# Side-chain swaps in an antibody Fv against an Enterococcus DUF7296 family protein

Target, a DUF7296 family protein from Enterococcus (possibly a single domain of it): MKRTLDTVIGIARQNNSGGFFIDNEDVSVFVAVEGTGQQDAHRRFNYIVEPHSSYCSCCGERWYGLDFTGWPAPENGVTMKNFTDVEDDEEANCVLHLLDGTKKRCRYTDD

Starting Fv, numbered sequentially along each chain (H: marks heavy-chain residues and L: light-chain residues; target residues have no prefix): VH: EVKLHQSGAELVNPGASVKISCKAPGYTSTSSLFEWVKQRPGHGLEWIGEILTGYGLTNYNEKFKDKATFTADTSSNTAYMQLSSLTSDDSAVYYCAKGAFLYWGQGTTVTVSS VL: DIELTQSPSSMYASLGERVTITCKASQDGIKLLNWFQQKPGKSPKTLIYHLNRLKDGVPSRFSGSGSGQDYSLIISSLEFEDMGIYYCLQLGVYPPTFGGGTKLELK

Predicted complex (target, then binder):
Amino acid sequence: MKRTLDTVIGIARQNNSGGFFIDNEDVSVFVAVEGTGQQDAHRRFNYIVEPHSSYCSCCGERWYGLDFTGWPAPENGVTMKNFTDVEDDEEANCVLHLLDGTKKRCRYTDD
Amino acid sequence: EVKLHQSGAELVNPGASVKISCKAPGYTSTSSLFEWVKQRPGHGLEWIGEILTGYGLTNYNEKFKDKATFTADTSSNTAYMQLSSLTSDDSAVYYCAKGAFLYWGQGTTVTVSS
Amino acid sequence: DIELTQSPSSMYASLGERVTITCKASQDGIKLLNWFQQKPGKSPKTLIYHLNRLKDGVPSRFSGSGSGQDYSLIISSLEFEDMGIYYCLQLGVYPPTFGGGTKLELK
Repeated sequence: MKRTLDTVIGIARQNNSGGFFIDNEDVSVFVAVEGTGQQDAHRRFNYIVEPHSSYCSCCGERWYGLDFTGWPAPENGVTMKNFTDVEDDEEANCVLHLLDGTKKRCRYTDD
Repeated sequence: EVKLHQSGAELVNPGASVKISCKAPGYTSTSSLFEWVKQRPGHGLEWIGEILTGYGLTNYNEKFKDKATFTADTSSNTAYMQLSSLTSDDSAVYYCAKGAFLYWGQGTTVTVSS
Repeated sequence: DIELTQSPSSMYASLGERVTITCKASQDGIKLLNWFQQKPGKSPKTLIYHLNRLKDGVPSRFSGSGSGQDYSLIISSLEFEDMGIYYCLQLGVYPPTFGGGTKLELK
């Protein structure tokens, strides 16, 4: 799959439901998803996080929604500049899911 | 194990409509993606389409766009599929699925009388 | 649409045998691929999701792998309860599509 002018990145933060975060190859504190438009990004986000979904009566659902502008996303939208490579896996706070199915543990910042 | 609950078997006349329900157990989610699948003996499995609750987004397999209509009640974690203008080709077992197809319903058999 | 071709379409195997069922996609790089089992008159039961992740409660004798266009479900040591039809399903490229199935029978 190739990026086009309609390609967007959504970002979602994980709630600490039950007092912990799930952190593995698919998800971390943040999950970022490329899509061909926002609808496609929502679909792919659901396929990625649904196996890791849970609910806590005191804390709520594990996943906050996917955002494209406004915290946790930058006001002007998410771009590849928001993601940096990490030397140690412990520095990763995000898994970025690209259009081609590649996933990358990385560091997300909203500046 | 999470299991989706579908409405019961339907025996219907040609030209009628049916509405199949699919309820996910547990808490009320703000958004959920429900999938619908048709299975006939000897014809394998066919993806009918999906509805993302909370956002009201629907996607239909082109083959079924004039046959199936999806709705949902987000407050009850329930998705619905209405099949219209039924013919004998619509006789099948219909499944719903959720969670990237990790969870399946028990199936709803629809039999269109000849 | 992505075509998934399963092979073999049916097979016989003995208890304790290592069984490999394959799924060939018409496009490479599929990462969201599931395997599920269906017994006669029963609903599907997912075994493997996202290519190689074992669903909770599924015996560890099941595993999945894949690269390029070729994807495999492996049963390391066949048990009697493993008889049934196995399907691959891809979610990586819209729309979702299914393989034709592999019927596994006891020899």

All structures and outcomes here were computed rather than measured, so real binding may differ.

## Trial 1

Aspartate in place of L:Tyr94 left predicted affinity about the same, and the starting design remained the reference, the best design so far. The tyrosine in CDR-L3 had rested against Arg43, on a target helix, and the aspartate did likewise. It formed no salt bridge, so placing opposite charges together brought no evident benefit.

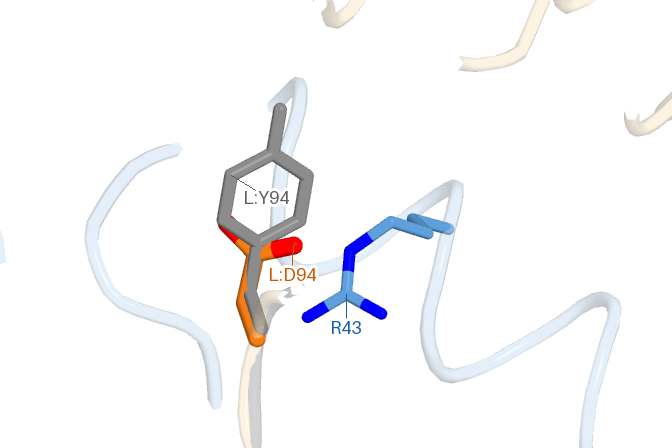
Aspartate in place of L:Tyr94 beside Arg43, with the old side chain gray, the new one orange and the target's residues blue. These views use one predicted model apiece and draw its polar contacts as dashes; the description keeps to bonds found in a majority of the models.

## Trial 2

Isoleucine in place of H:Glu50, lysine in place of H:Leu57 and arginine in place of L:Lys31 together made a poorer predicted binder. In CDR-H2, the glutamate had formed a salt bridge with Arg43 and a hydrogen bond to Tyr47, neither of which isoleucine can make. The lysine gave up the leucine's contact with Gln39. In CDR-L1, the arginine added a hydrogen bond to the Gly101 backbone and reached Thr102. The CDR-H2 losses plausibly outweighed that gain, though no swap was tested alone.

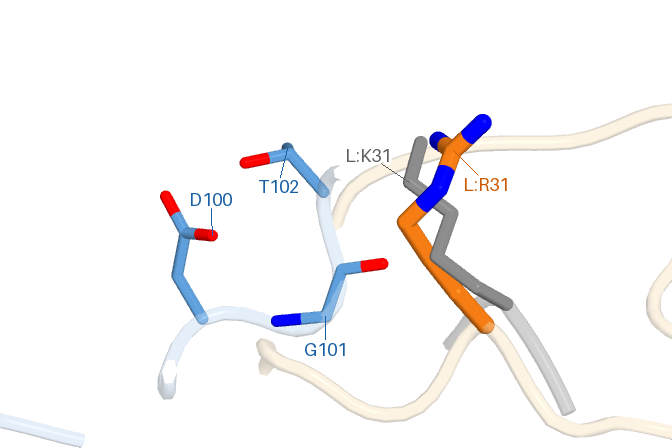
Arginine in place of L:Lys31, with Asp100, Gly101 and Thr102.

## Trial 3

Asparagine in place of L:Gly29 was predicted to be tolerated, without improving on the reference. Both residues only grazed Asp100 from CDR-L1. Elsewhere, L:His50 gained a hydrogen bond to Asp26 and L:Arg53 one to Asn24, a reminder that extra modelled bonds need not add up to a better design.

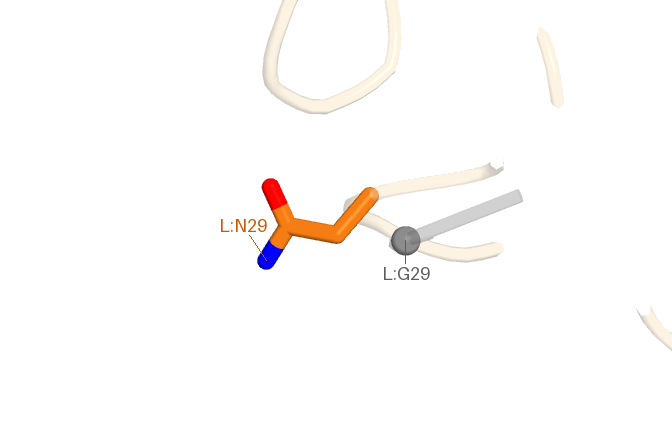
Asparagine in place of L:Gly29, with no target residue near enough to be drawn.

## Trial 4

With phenylalanine in place of H:Leu102, asparagine in place of L:Leu91 and valine in place of L:Gly92, the predicted effect was strongly negative. In the reference, the CDR-H3 leucine lay against Pro51, the CDR-L3 leucine against Tyr47, and the glycine just reached Met1. The variant could not be placed reliably on the target, so its contacts are unknown. A polar amide beside the Tyr47 ring, or added bulk at the other positions, could have been responsible.

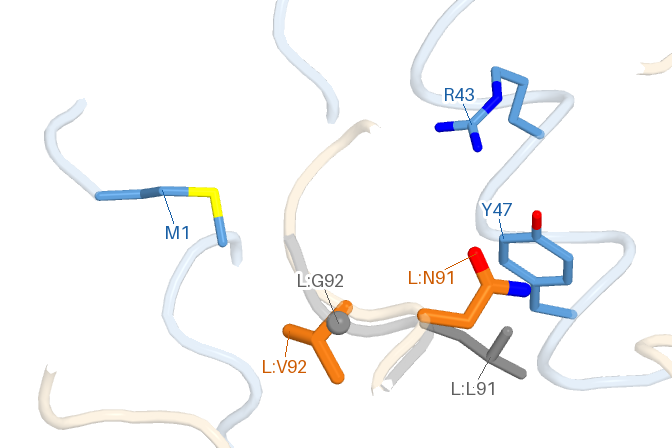
Asparagine in place of L:Leu91 and valine in place of L:Gly92, laid onto the reference pose with Met1, Arg43 and Tyr47.

## Trial 5

Lysine in place of H:Ser31 lowered predicted affinity. The CDR-H1 serine had skimmed Asn46 and Glu50; the lysine also brushed Gly65 but formed no salt bridge with Glu50. Nearby, H:Thr30 lost a hydrogen bond to Glu61 while H:Tyr27 gained one. The long side chain may have unsettled the loop, but these small shifts do not clearly explain the decline.

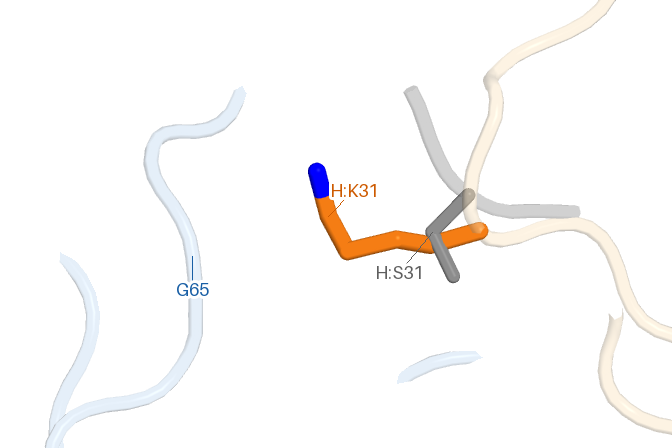
Lysine in place of H:Ser31, with Gly65.

## Trial 6

Glutamine in place of H:Ala100 was predicted to be severely damaging. The alanine's methyl group in CDR-H3 had nestled against Tyr47 and Pro51, and the model found no dependable binding position for the variant. Because this swap came alone, the position itself is sensitive: it probably has little room for a longer, polar side chain.

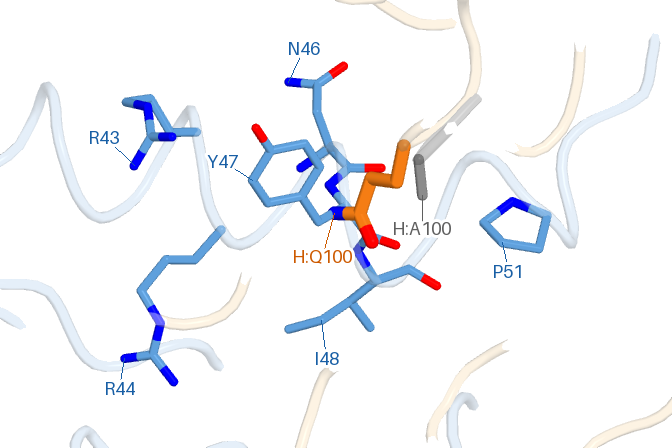
Glutamine in place of H:Ala100, laid onto the reference pose with Arg43, Arg44, Asn46, Tyr47, Ile48 and Pro51.

## Trial 7

The variant with proline in place of L:Gly92 was predicted to bind more weakly. The glycine had made glancing contact with Met1, and the proline added only faint contacts with Arg43 and Arg44. Meanwhile, H:Glu50 lost its hydrogen bond to Tyr47, H:Glu35 its packing against that ring, and L:His50 its contact with Pro51. Proline restricts the backbone, so it may have reshaped CDR-L3 and shifted the wider fit.

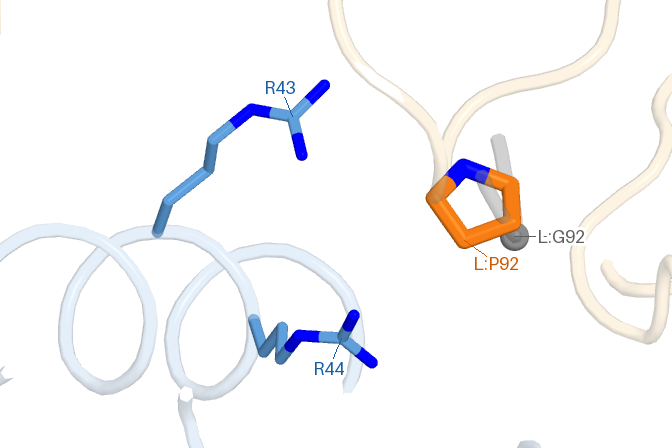
Proline in place of L:Gly92, with Arg43 and Arg44.

## Trial 8

For alanine in place of H:Glu35, the predicted effect was neutral, and the reference stayed. The CDR-H1 glutamate had touched Tyr47 and hydrogen-bonded to it, whereas the alanine made no lasting contact. That bond seems dispensable, perhaps because H:Glu50 also partnered the tyrosine, or because burying a carboxylate costs about as much as the bond returns.

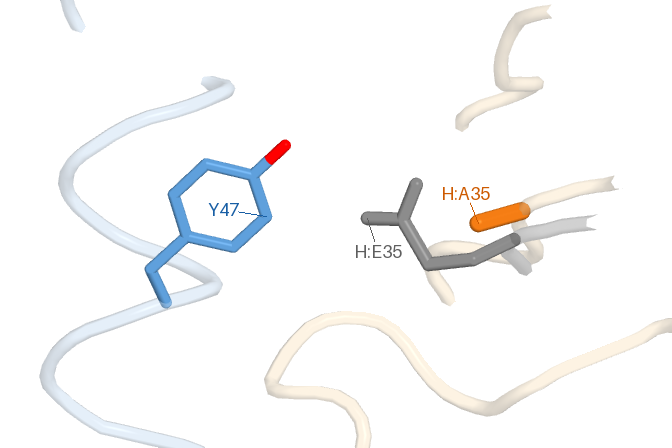
Alanine in place of H:Glu35, with Tyr47.

## Trial 9

Arginine in place of H:Leu52 gave a poorer predicted binder. This CDR-H2 position traded nonpolar contact with His42 for a hydrogen bond to Asn46. Although the light chain gained contacts, CDR-H1 loosened: H:Tyr27 and H:Ser29 let go of Glu61, and H:Leu33 of Asn46. A long, positive side chain may be a poor fit so near the target's His42 and Arg43.

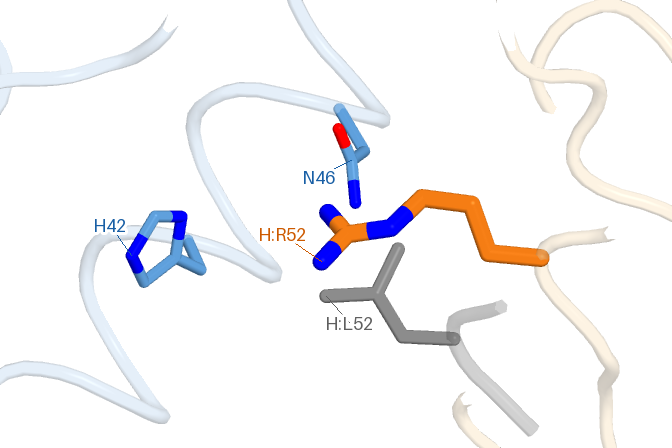
Arginine in place of H:Leu52, with His42 and Asn46.

## Trial 10

Predicted affinity was far lower with tyrosine in place of L:His50. The CDR-L2 histidine had hydrogen-bonded to the Tyr47 backbone while fitting against Ile48 and Pro51. The tyrosine kept the bond but leaned on Tyr47 instead of those neighbours, and L:Tyr94 gained a hydrogen bond to Arg43. The smaller ring probably suited this recess better, since preserving the backbone bond was not enough.

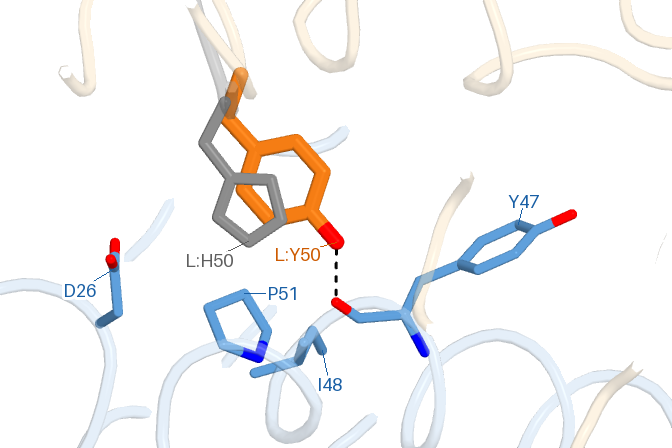
Tyrosine in place of L:His50, with Asp26, Tyr47, Ile48 and Pro51.

## Trial 11

Tyrosine in place of H:Ser29, lysine in place of H:Ser31 and asparagine in place of L:Leu91 were together predicted to be highly damaging. In the reference, H:Ser29 hydrogen-bonded to Glu61, H:Ser31 lay at the edge of Asn46 and Glu50, and L:Leu91 touched Tyr47. No trustworthy complex emerged for the variant. The lysine had already lowered predicted affinity alone, and the asparagine had appeared in trial 4, but their shares here cannot be separated from the tyrosine's.

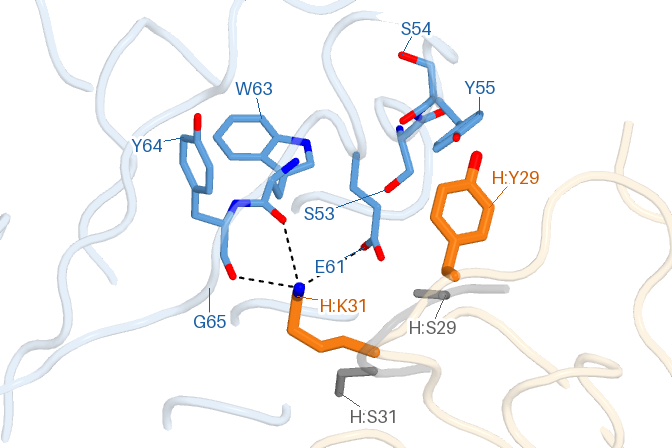
Tyrosine in place of H:Ser29 and lysine in place of H:Ser31, laid onto the reference pose with Ser53, Ser54, Tyr55, Glu61, Trp63, Tyr64 and Gly65.

## Trial 12

Threonine in place of H:Ser32 made no appreciable difference to predicted affinity and was not kept. Neither CDR-H1 residue engaged the target consistently, so the extra methyl group apparently had little to add or disturb.

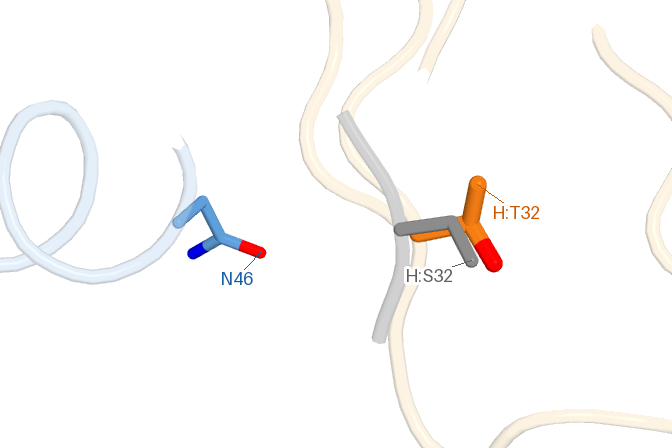
Threonine in place of H:Ser32, with Asn46.

## Trial 13

With tryptophan in place of H:Leu57, the design was predicted to bind more tightly and became the new reference. The leucine had reached only Gln39, whereas the broad indole ring spread across Gln38, Gln39 and His42. Its CDR-H2 neighbour H:Tyr55 also gained a hydrogen bond to His42. Glutamine amides and histidine rings offer flat faces to an aromatic side chain, and covering them likely accounted for the gain.

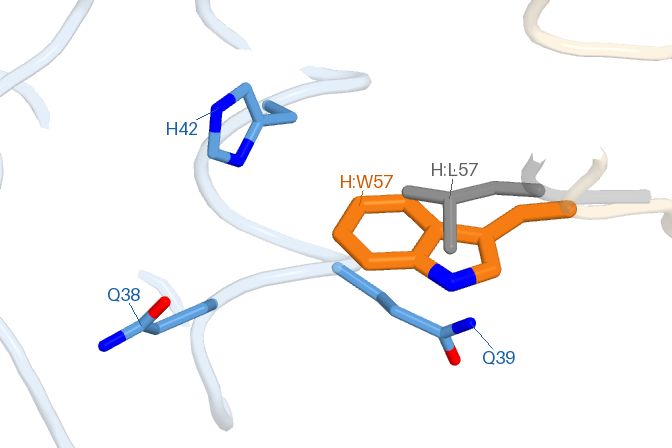
Tryptophan in place of H:Leu57, with Gln38, Gln39 and His42.

## Trial 14

Asparagine in place of L:Arg53, phenylalanine in place of L:Leu91 and valine in place of L:Tyr94 left predicted affinity level with the new reference, which stayed. The asparagine gave up the CDR-L2 salt bridge to Asp26, the valine scarcely reached Arg43, and the phenylalanine maintained contact with Tyr47. Either the lost contacts mattered little, or the new aromatic ring made up for them.

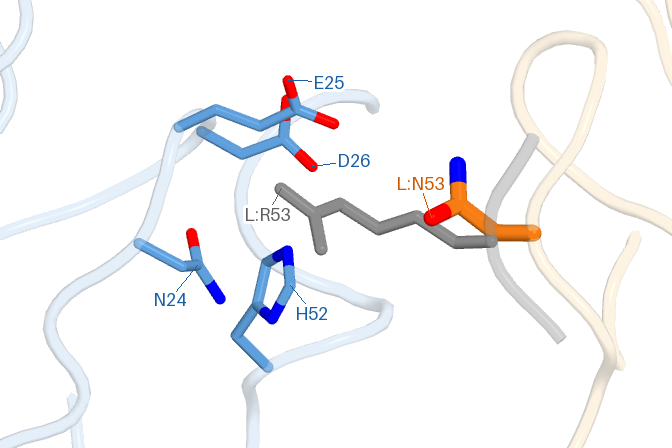
Asparagine in place of L:Arg53, with Asn24, Glu25, Asp26 and His52.

## Trial 15

Asparagine in place of H:Tyr27, isoleucine in place of H:Phe101 and tryptophan in place of L:Tyr94 produced a much poorer predicted binder. H:Tyr27 had lain against Tyr55 and Glu61, H:Phe101 had brushed Tyr47, and L:Tyr94 had touched Arg43; none of their replacements held a contact. Hydrogen bonds from H:Ser29 and the H:Thr30 backbone to Glu61 also vanished, as did that from H:Tyr55 to His42, although L:Arg53 gained a salt bridge with Glu25. The weakened CDR-H1 grip is a plausible cause, but any of the swaps could have contributed.

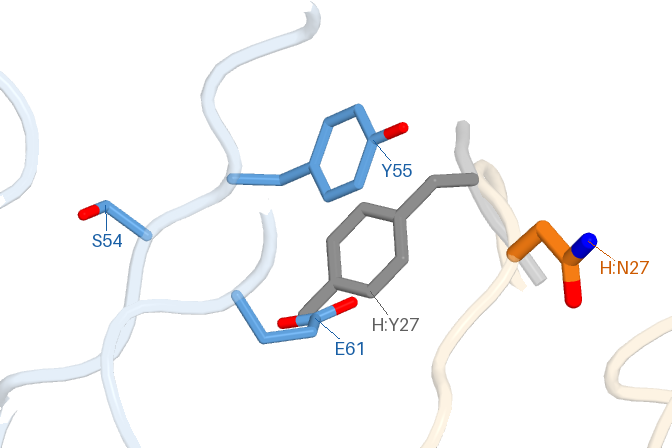
Asparagine in place of H:Tyr27, with Ser54, Tyr55 and Glu61.

## Trial 16

Isoleucine in place of H:Leu33, glutamate in place of L:Lys31 and phenylalanine in place of L:Leu91 were together predicted to be advantageous, and this variant became the reference. The isoleucine kept the leucine's contacts with Asn46 and Tyr47 and added Arg43. Where the lysine had only rested on Gly101, the glutamate also formed a salt bridge with Arg44 and a hydrogen bond to His97, on a target strand. The phenylalanine lay against Tyr47, as the leucine had. Reversing the charge near Arg44 is an attractive explanation, but the credit belongs to the set.

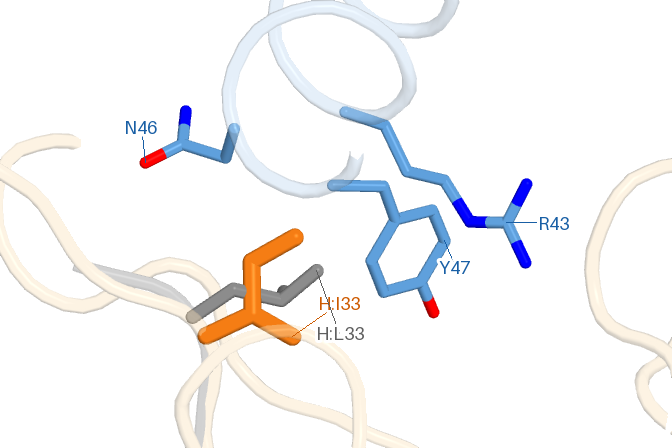
Isoleucine in place of H:Leu33, with Arg43, Asn46 and Tyr47.

## Trial 17

Asparagine in place of L:Gly29, now on the updated reference, was again predicted to be tolerated and was not kept. The glycine had only skirted Asp100 and Gly101, while the asparagine settled against Gly101. This modest contact at the rim apparently counted for little.

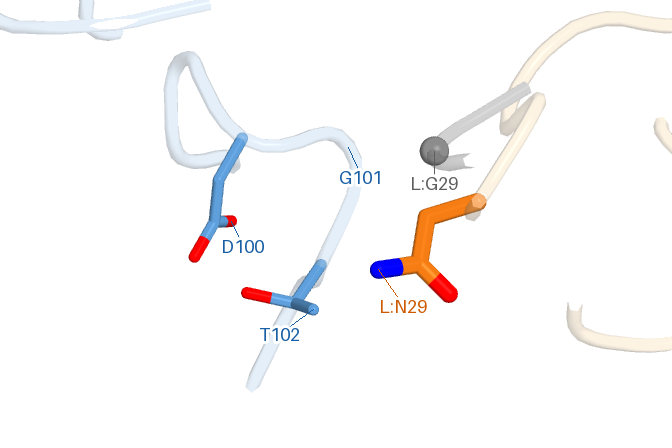
Asparagine in place of L:Gly29, with Asp100, Gly101 and Thr102.

## Trial 18

The predicted effect of glutamate in place of L:Val93 was negative. The CDR-L3 valine had lightly touched Met1, and the glutamate found no stable partner. L:Tyr94 gained a hydrogen bond to Arg43, but the salt bridges from H:Glu50 to Arg43 and from L:Glu31 to Arg44 were lost. The added charge may have disturbed these existing pairs without forming its own.

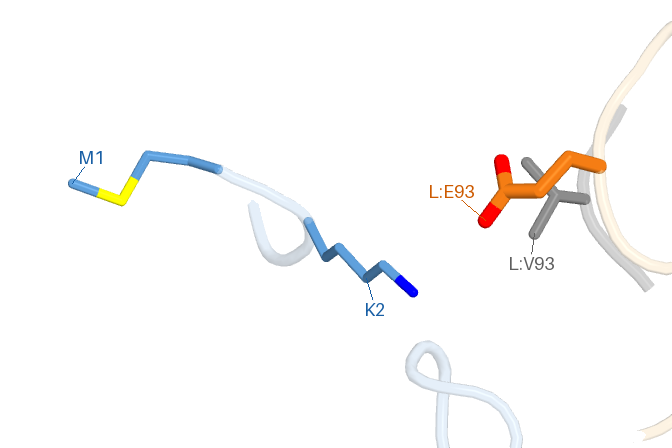
Glutamate in place of L:Val93, with Met1 and Lys2.

## The resulting design

The best design overall came from trial 16 and carried H:Ile33, H:Trp57, L:Glu31 and L:Phe91. It was a better predicted binder than the starting Fv, and its interface was modelled with confidence.

Final sequence: VH: EVKLHQSGAELVNPGASVKISCKAPGYTSTSSIFEWVKQRPGHGLEWIGEILTGYGWTNYNEKFKDKATFTADTSSNTAYMQLSSLTSDDSAVYYCAKGAFLYWGQGTTVTVSS VL: DIELTQSPSSMYASLGERVTITCKASQDGIELLNWFQQKPGKSPKTLIYHLNRLKDGVPSRFSGSGSGQDYSLIISSLEFEDMGIYYCLQFGVYPPTFGGGTKLELK

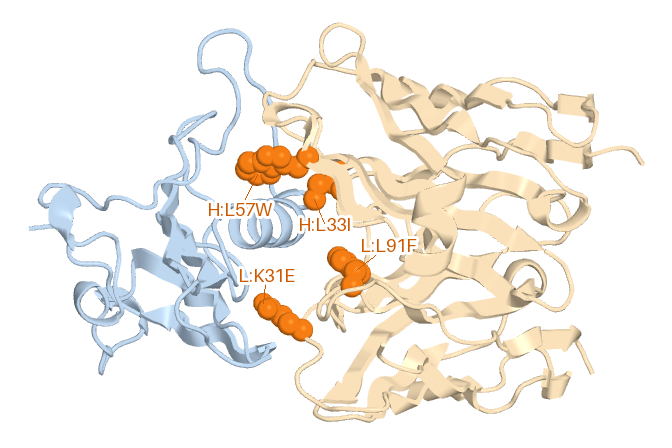
The whole final complex, with the target pale blue, the binder pale orange and the side chains that differ from the start as orange spheres.

## What this target wants from a binder

The predictions favor a close fit along the helix from Gln39 to Glu50 and against the adjoining Pro51. Around Tyr47 and Pro51, they favor a small side chain at H:100 and histidine at L:50, with nonpolar residues at H:33, H:102 and L:91. Over Gln39 and His42, they favor a large aromatic at H:57, the only swap that raised predicted affinity by itself.

They also appear to favor acids placed to pair with the helix's arginines, H:Glu50 with Arg43 and L:Glu31 with Arg44, and an intact hold by H:Tyr27, H:Ser29 and H:Thr30 on the loop around Tyr55 and Glu61. That evidence is less direct, because these positions changed only in combinations, if at all. There was some latitude at H:32, H:35, L:29 and L:94.

The predictions argue most strongly against glutamine at H:100 and tyrosine at L:50, and also against lysine at H:31, arginine at H:52, proline at L:92 and glutamate at L:93. Asparagine at L:91 is suspect, though never tested alone. Overall, they favor extending contact at the edges while preserving the snug fit around Tyr47.